# Sequence changes in a 71-residue minibinder against a DUF3846 domain-containing protein

## Starting design

The target is a DUF3846 domain-containing protein from Eubacteriales; the sequence shown may be one domain of it. The binder is a small helical protein. Every structure here, and every gain, loss or tie, is a computational estimate rather than a laboratory measurement.

Target sequence: MSNENKIRILYVQPGKYPEERFVSNELHPLQQLVGGYMQAVYPWSKDKVALVCNDSGKVDGLPLNRYIEDYDVIAGNFFICGFSVEEFCSLTDKQFRYYEKLFRDPELFLPTPIGIMPMKCTPDQYKRLMQERNTANRGER

Starting binder sequence: MSLDEQIDELDENLEELPESTKEEFREQLTEHFGPEFGRELFEIFRDGVKRGDAAGAIREMMEVVQKYLDQ

The two are predicted to dock like this:
Amino acid sequence: MSNENKIRILYVQPGKYPEERFVSNELHPLQQLVGGYMQAVYPWSKDKVALVCNDSGKVDGLPLNRYIEDYDVIAGNFFICGFSVEEFCSLTDKQFRYYEKLFRDPELFLPTPIGIMPMKCTPDQYKRLMQERNTANRGER
Amino acid sequence: MSLDEQIDELDENLEELPESTKEEFREQLTEHFGPEFGRELFEIFRDGVKRGDAAGAIREMMEVVQKYLDQ
Repeated sequence: MSNENKIRILYVQPGKYPEERFVSNELHPLQQLVGGYMQAVYPWSKDKVALVCNDSGKVDGLPLNRYIEDYDVIAGNFFICGFSVEEFCSLTDKQFRYYEKLFRDPELFLPTPIGIMPMKCTPDQYKRLMQERNTANRGER
Repeated sequence: MSLDEQIDELDENLEELPESTKEEFREQLTEHFGPEFGRELFEIFRDGVKRGDAAGAIREMMEVVQKYLDQ
């Protein structure tokens, strides 16, 4: 009798390397991962996976996480899972390794007048920049 | 739309940007990178606009940020 309703996912947070998680395949546990209502998108039509993120992450001002080519930037935590017969399911080993590599490096975003441009960094670089922003934004006099 | 296409559209639309939008951009850079580095990045953008090469300026800003991160 194993954990029948747990699925293997790739969990991706802003400023961090992705990590493996085993989570209950139920509405509430999955919503907790993204911090609200879920939105599932399918940017890779040749693969049976879903990207699941916060439905209102940008409107709610969640930190920008990763840019998804041919789709958009994702705000807040997201996860990648398998998708089969209209259900979320575990990633295979091959799928896990592929998306772990794809999302390996955290991203910073350069603002421009036409939008934001993703730039890869390490978690330490991300933390350093965020600390420098906080110090500068505390203001002077 | 591809990143290159978005950048190319910048040159076409830049003359229509209000001064308040440019000030908001300067503030975004300062908030993102701090006042000193943010100002440096904004100056790169401004100088590129003066040369008629906003697209090149954006690419240069990305290179400068990358070098900063690699230190």

In the model, the binder lays four helices over a mostly nonpolar target surface. From helix 1, Leu3 rests on target Met117, while Ile7 and Leu10 cover target Ile114. Helix 2 meets the target's proline-rich stretch: Phe25 contacts Pro111, Thr112 and Pro113, and Phe33 sits against Leu110 and Leu129. Phe45, on helix 3, also touches Pro113. On helix 4, Met62 and Val65 cover target strand residues including Met119, while Tyr68 and Leu69 reach the target helix that carries Gln125, Arg128 and Glu132.

Each mutant is compared with the template, the best design so far.

## Thr30 to Ile

Our model estimates that Thr30 to Ile does not change binding appreciably, so the template stays as it is. Position 30 lies on helix 2 and has no steady target contact with either side chain. Swapping a small polar residue for a larger nonpolar one therefore has little to act on directly. Elsewhere, binder Pro35 gains contact with target Ala136 and Met62 loses Met117.

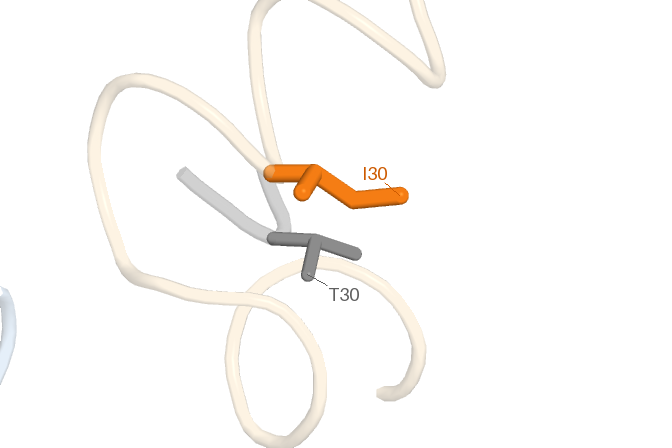
Close-up of Thr30 to Ile, old side chain in gray and new in orange, with no target residue close enough to be drawn. Throughout, dashed lines are the polar contacts of just the one model drawn; the description keeps to bonds found in a majority of the models.

## Leu10 to Asp with Leu69 to Phe

In the mutant carrying Leu10 to Asp and Leu69 to Phe, the binder's hold on the target is predicted to be weaker, and the template is kept. Leu10 had covered target Ile114, and Leu69 had packed against Leu108 and Gln125. Neither replacement settles into a reliable modelled position. A charged Asp probably suits nonpolar Ile114 poorly, but the pair does not show how much each change contributes.

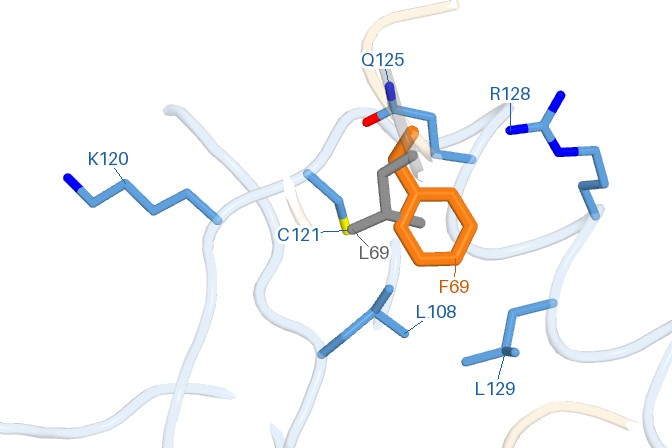
Close-up of Leu69 to Phe with target residues Leu108, Lys120, Cys121, Gln125, Arg128 and Leu129.

## Glu31 to Asp with Met62 to Ile

Annotation for Glu31 to Asp with Met62 to Ile: predicted affinity-reducing; the template does not change. Asp31 keeps the backbone hydrogen bond to target Arg133. On helix 4, Met62 had contacted Leu110, Met117 and Met119, whereas Ile62 makes only slight contact with Leu110 and Met119. The shorter side chain may reach less of this surface, though the two changes are not separated.

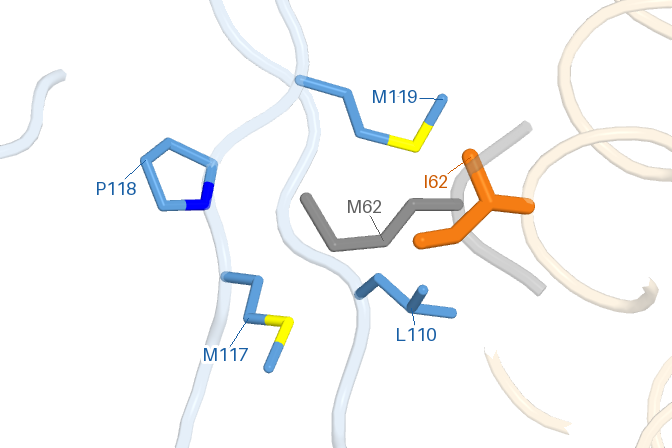
Close-up of Met62 to Ile with target residues Leu110, Met117, Pro118 and Met119.

## Phe33 to Asp

For this binder, Phe33 to Asp is predicted to hinder binding severely, and Phe33 remains in the template. This helix 2 side chain had packed against target Leu110 and Leu129. Asp33 has no dependable modelled placement there. The likely reason is that a small, charged group replaces a large aromatic one beside two leucines.

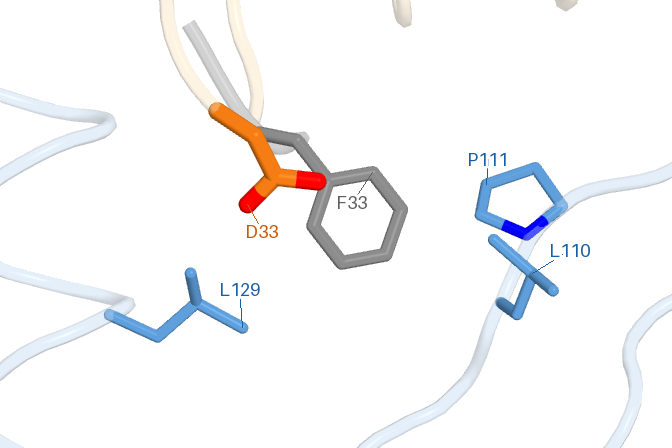
Close-up of Phe33 to Asp with target residues Leu110, Pro111 and Leu129.

## Gln66 to Lys

Entry — Gln66 to Lys, binder against the target: a predicted improvement on the template. Lys66 is carried forward. Gln66, on helix 4, had only grazed target Met119 and Lys120; Lys66 packs against Met119. The longer hydrocarbon part of lysine may cover the methionine better. Leu3 also gains Pro118, and Leu14 and Leu17 gain Pro113, while Met62 loses Met117 and Leu69 loses Leu108.

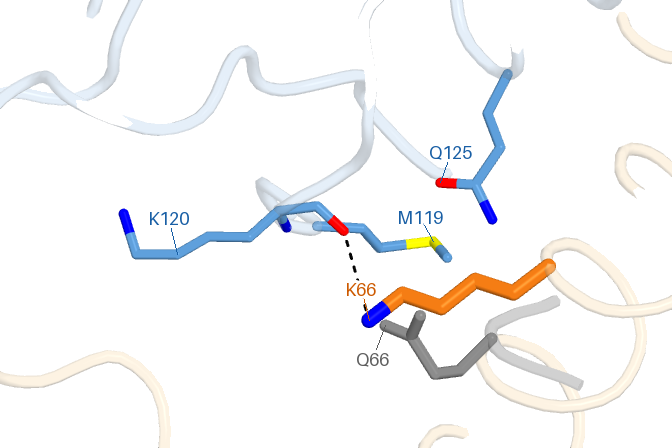
Close-up of Gln66 to Lys with target residues Met119, Lys120 and Gln125.

## Tyr68 to Gln

Our model estimates that Tyr68 to Gln diminishes binding, so Tyr68 stays. In the template, this helix 4 tyrosine packs against target Glu132. Gln68 loses that contact and makes only a faint one with Arg128. The smaller, non-aromatic side chain probably offers less contact surface. Leu14 also loses Pro113, and His32 loses Arg133.

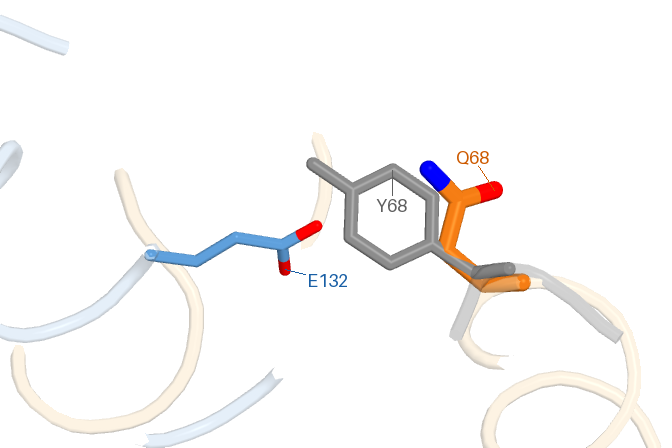
Close-up of Tyr68 to Gln with target residue Glu132.

## Leu10 to Met with Phe25 to Ile

In the mutant with Leu10 to Met and Phe25 to Ile, the binder's hold is predicted to be weaker, and neither change is kept. Met10 still covers target Ile114 and adds Pro113. Ile25 keeps Thr112 and Pro113 but loses Pro111, perhaps because it is smaller than Phe. His32 also loses its hydrogen bond to the backbone of Phe109. The pair leaves the separate effects unresolved.

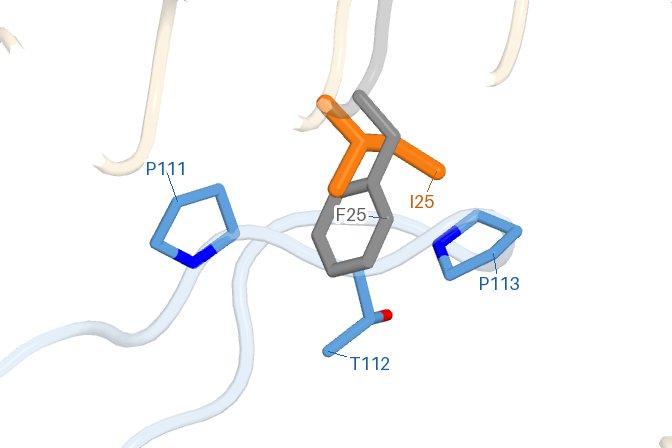
Close-up of Phe25 to Ile with target residues Pro111, Thr112 and Pro113.

## Gln6 to Met with Asn13 to Arg

Annotation for Gln6 to Met with Asn13 to Arg: predicted affinity-enhancing. Both changes enter the template. On helix 1, Gln6 had hydrogen-bonded to target Tyr67; Met6 packs against that tyrosine instead. Asn13 had scarcely met Ile114, while Arg13 packs on it. Both new side chains are longer, which may add contact, but the gain belongs to the pair.

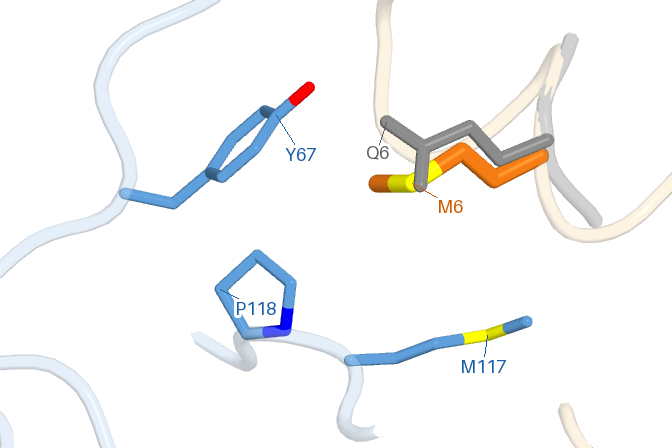
Close-up of Gln6 to Met with target residues Tyr67, Met117 and Pro118.

## Thr30 to Ile with His32 to Met

For this binder, Thr30 to Ile with His32 to Met is predicted to help binding, and both changes are carried forward. Position 30 still has no steady target contact. His32 had packed against target Pro111 and Arg133; Met32 keeps Pro111 and exchanges Arg133 for Leu129. A flexible nonpolar side chain plausibly suits that leucine. Thr30 to Ile was neutral alone in an earlier template, which points towards position 32 without proving it.

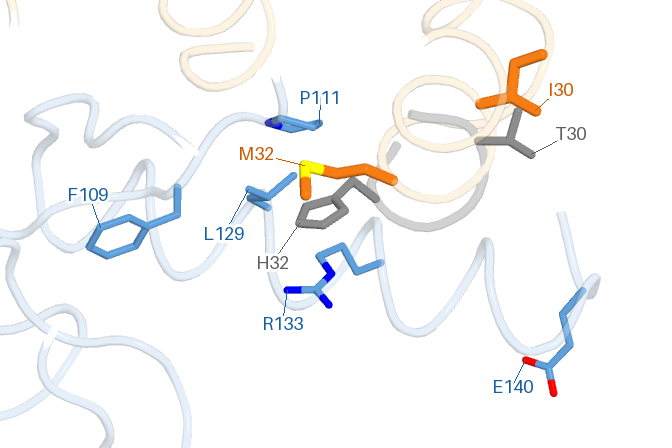
Close-up of His32 to Met and Thr30 to Ile with target residues Phe109, Pro111, Leu129, Arg133 and Glu140.

## Thr21 to Val

Entry — Thr21 to Val, binder against the target: no appreciable predicted change from the template, which keeps Thr21. This helix 2 residue packs against target Pro113, and Val21 meets it only lightly. The two side chains are similar in size, which may explain the small effect. Met6 gains contact with Met117.

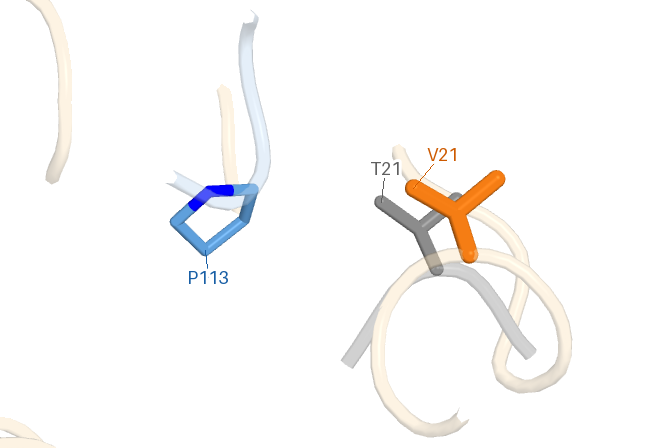
Close-up of Thr21 to Val with target residue Pro113.

## Leu17 to Tyr with Arg39 to Glu

Our model estimates that Leu17 to Tyr with Arg39 to Glu diminishes binding, and the template is unchanged. In the loop after helix 1, Leu17 packs on target Pro113, whereas Tyr17 packs on Ile114. Position 39 has no steady target contact before or after. Ile7 loses Met117, but the contacts do not settle which change matters.

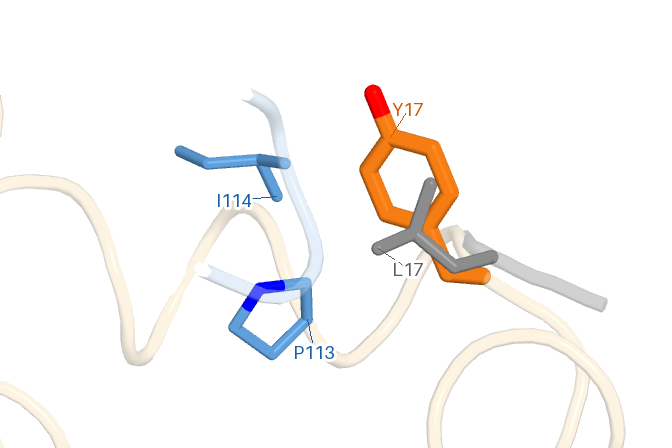
Close-up of Leu17 to Tyr with target residues Pro113 and Ile114.

## Met61 to Ile with Met62 to Arg

In the mutant with Met61 to Ile and Met62 to Arg, the binder's hold is predicted to be weaker; both methionines stay. Position 61 lacks a steady target contact either way. Met62 packs on target Leu110 and Met119, while Arg62 trades Leu110 for Met117. Losses at Met1, Met6 and Val65 accompany the swap and may contribute.

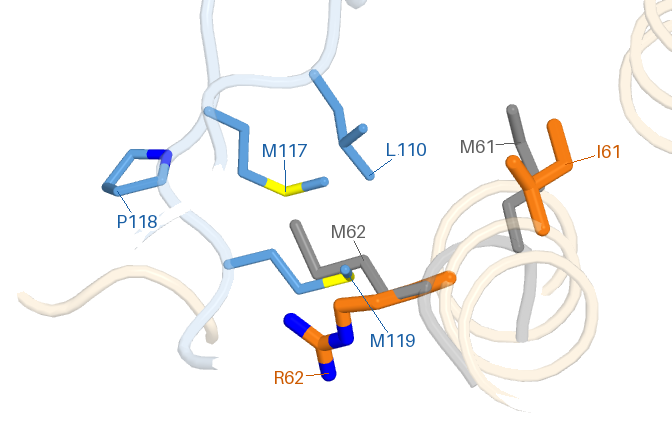
Close-up of Met62 to Arg and Met61 to Ile with target residues Leu110, Met117, Pro118 and Met119.

## Leu17 to Tyr with Met62 to Arg

Annotation for Leu17 to Tyr with Met62 to Arg: predicted to be about affinity-neutral, so the template is retained. Tyr17 again moves from target Pro113 to Ile114. Arg62 keeps Met119, loses Leu110 and hydrogen-bonds to the backbone of Pro118. That polar contact may offset lost nonpolar packing, including Phe33 on Leu110 and Val65 on Met119.

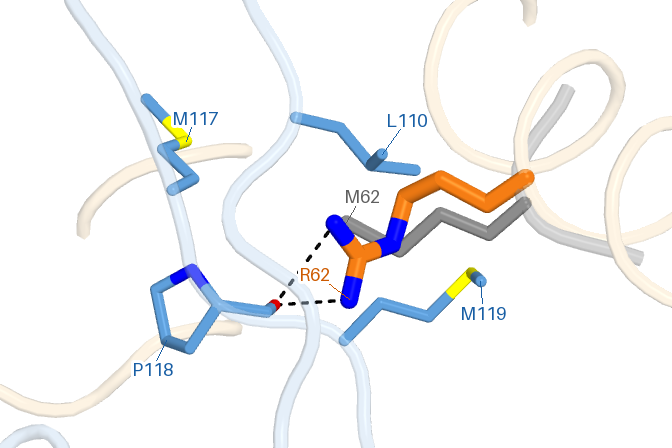
Close-up of Met62 to Arg, made alongside Leu17 to Tyr, with target residues Leu110, Met117, Pro118 and Met119.

## Pro18 to Asp with Met62 to Arg

For this binder, Pro18 to Asp with Met62 to Arg is predicted to be roughly binding-neutral, and neither is adopted. Position 18, in the loop, has no steady target contact. Arg62 repeats its exchange of target Leu110 for a hydrogen bond to the Pro118 backbone. Phe33 and Val65 again lose packing, so gains and losses may roughly balance.

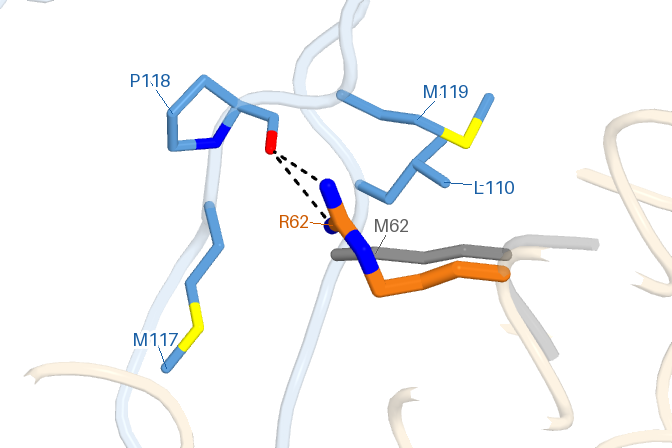
Close-up of Met62 to Arg, made alongside Pro18 to Asp, with target residues Leu110, Met117, Pro118 and Met119.

## Leu69 to Lys

Entry — Leu69 to Lys, binder against the target: a large predicted regression from the template, which keeps Leu69. On helix 4, Leu69 packs against target Gln125, Arg128 and Leu129. Lys69 gives up that packing for a salt bridge with Glu132. The new charge pairing apparently does not repay the lost nonpolar contact. Hydrogen bonds from Asp70 to Gln125 and from the Gln71 backbone to Arg128 also disappear.

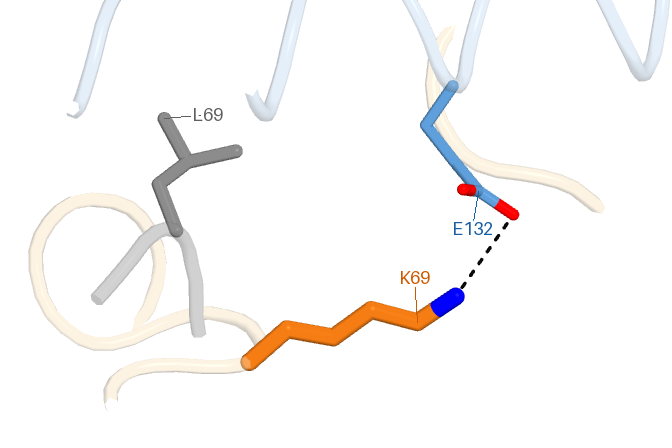
Close-up of Leu69 to Lys, the old binder laid onto the new pose, with target residue Glu132.

## Pro35 to Glu with Met62 to Arg

Our model estimates that Pro35 to Glu with Met62 to Arg diminishes binding, and the template stands. Position 35, on helix 3, has no steady target contact in either form. Arg62 makes the same contacts with target Pro118 and Met119 as in the two neutral pairings. The listed contacts therefore do not explain the poorer result.

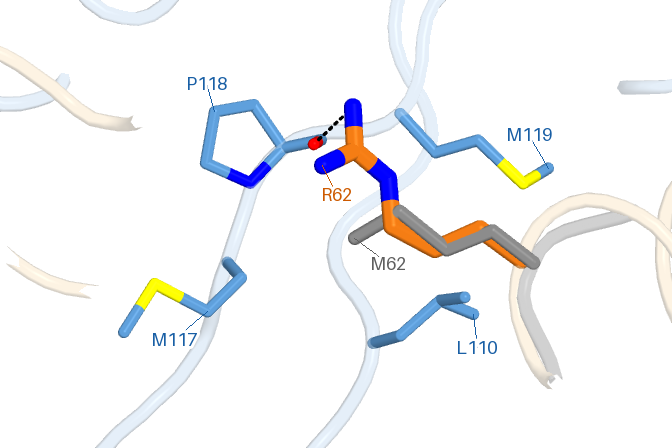
Close-up of Met62 to Arg, made alongside Pro35 to Glu, with target residues Leu110, Met117, Pro118 and Met119.

## Phe25 to Gln with Phe33 to Arg

In the mutant with Phe25 to Gln and Phe33 to Arg, the binder's hold is predicted to be far weaker, and both phenylalanines remain. Phe25 covers target Pro111, Thr112 and Pro113; Phe33 covers Leu110 and Leu129. Neither polar replacement has a trustworthy modelled position. Losing two aromatic contacts at once plausibly explains the size of the drop, but not each residue's share.

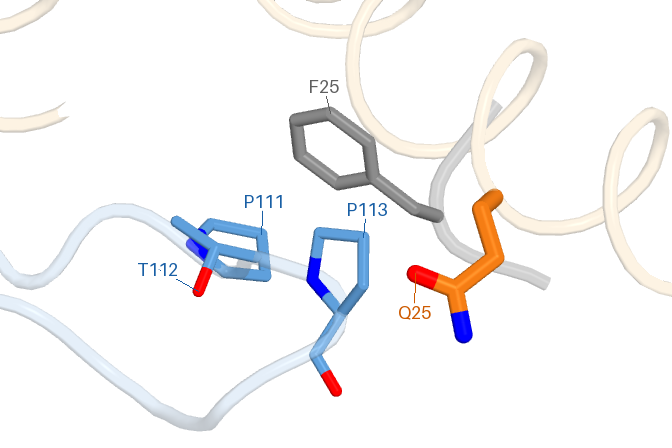
Close-up of Phe25 to Gln with target residues Pro111, Thr112 and Pro113.

## Met6 to Gln with Met32 to His

Annotation for Met6 to Gln with Met32 to His: predicted affinity-reducing, so both methionines stay. Gln6 only skims target Tyr67, Ile114 and Met117, where Met6 packs on Tyr67. His32 regains a hydrogen bond to the Phe109 backbone and contact with Arg133, but loses Leu129. Less nonpolar contact may be the cost, though the pair cannot assign it to one position.

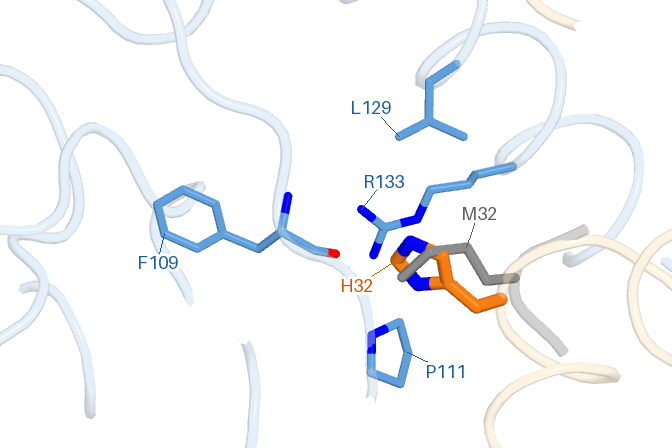
Close-up of Met32 to His with target residues Phe109, Pro111, Leu129 and Arg133.

## Final design

The best design overall is the template that came from Thr30 to Ile with His32 to Met. It differs from the start by Gln6 to Met, Asn13 to Arg, Thr30 to Ile, His32 to Met and Gln66 to Lys. It is predicted to bind far better than the start, with a confidently modelled interface; whether it truly binds is unknown.

Final binder sequence: MSLDEMIDELDERLEELPESTKEEFREQLIEMFGPEFGRELFEIFRDGVKRGDAAGAIREMMEVVKKYLDQ

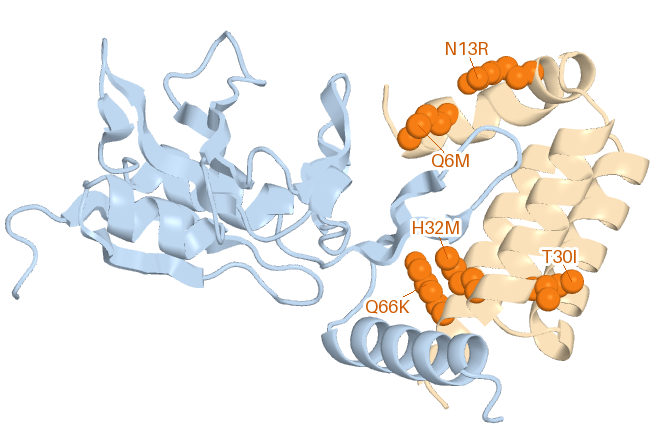
The whole final complex, target in pale blue and binder in pale orange, with the side chains that differ from the start as orange spheres.

## What this target wants from a binder

The predictions favor a broad nonpolar interface. The clearest requirements are Phe33 against target Leu110 and Leu129, and Leu69 against Gln125, Arg128 and Leu129: a charged replacement at either position, tested alone, is severely unfavorable. Tyr68 also earns its place beside Glu132, since glutamine alone does worse. Lys66 is the one favorable change isolated on its own, and it packs on Met119.

Other lessons are less certain because changes came together. Long nonpolar side chains are favored at position 6, facing Tyr67, and position 32, facing Pro111 and Leu129; restoring the original residues at both is unfavorable. Arg13 arrives with Met6, so its own value is unknown. Leu10 and Phe25 are best kept, as every mutant that alters either one does worse, always with a second change. Met62 is also a sensible choice: arginine ranges from neutral to unfavorable depending on its partner, and the one isoleucine pairing is unfavorable.

Positions 21 and 30 tolerate their single changes with little predicted effect. The main thing to avoid is giving up nonpolar packing for charge or polarity at the center of the interface, even when a new salt bridge or hydrogen bond appears in exchange.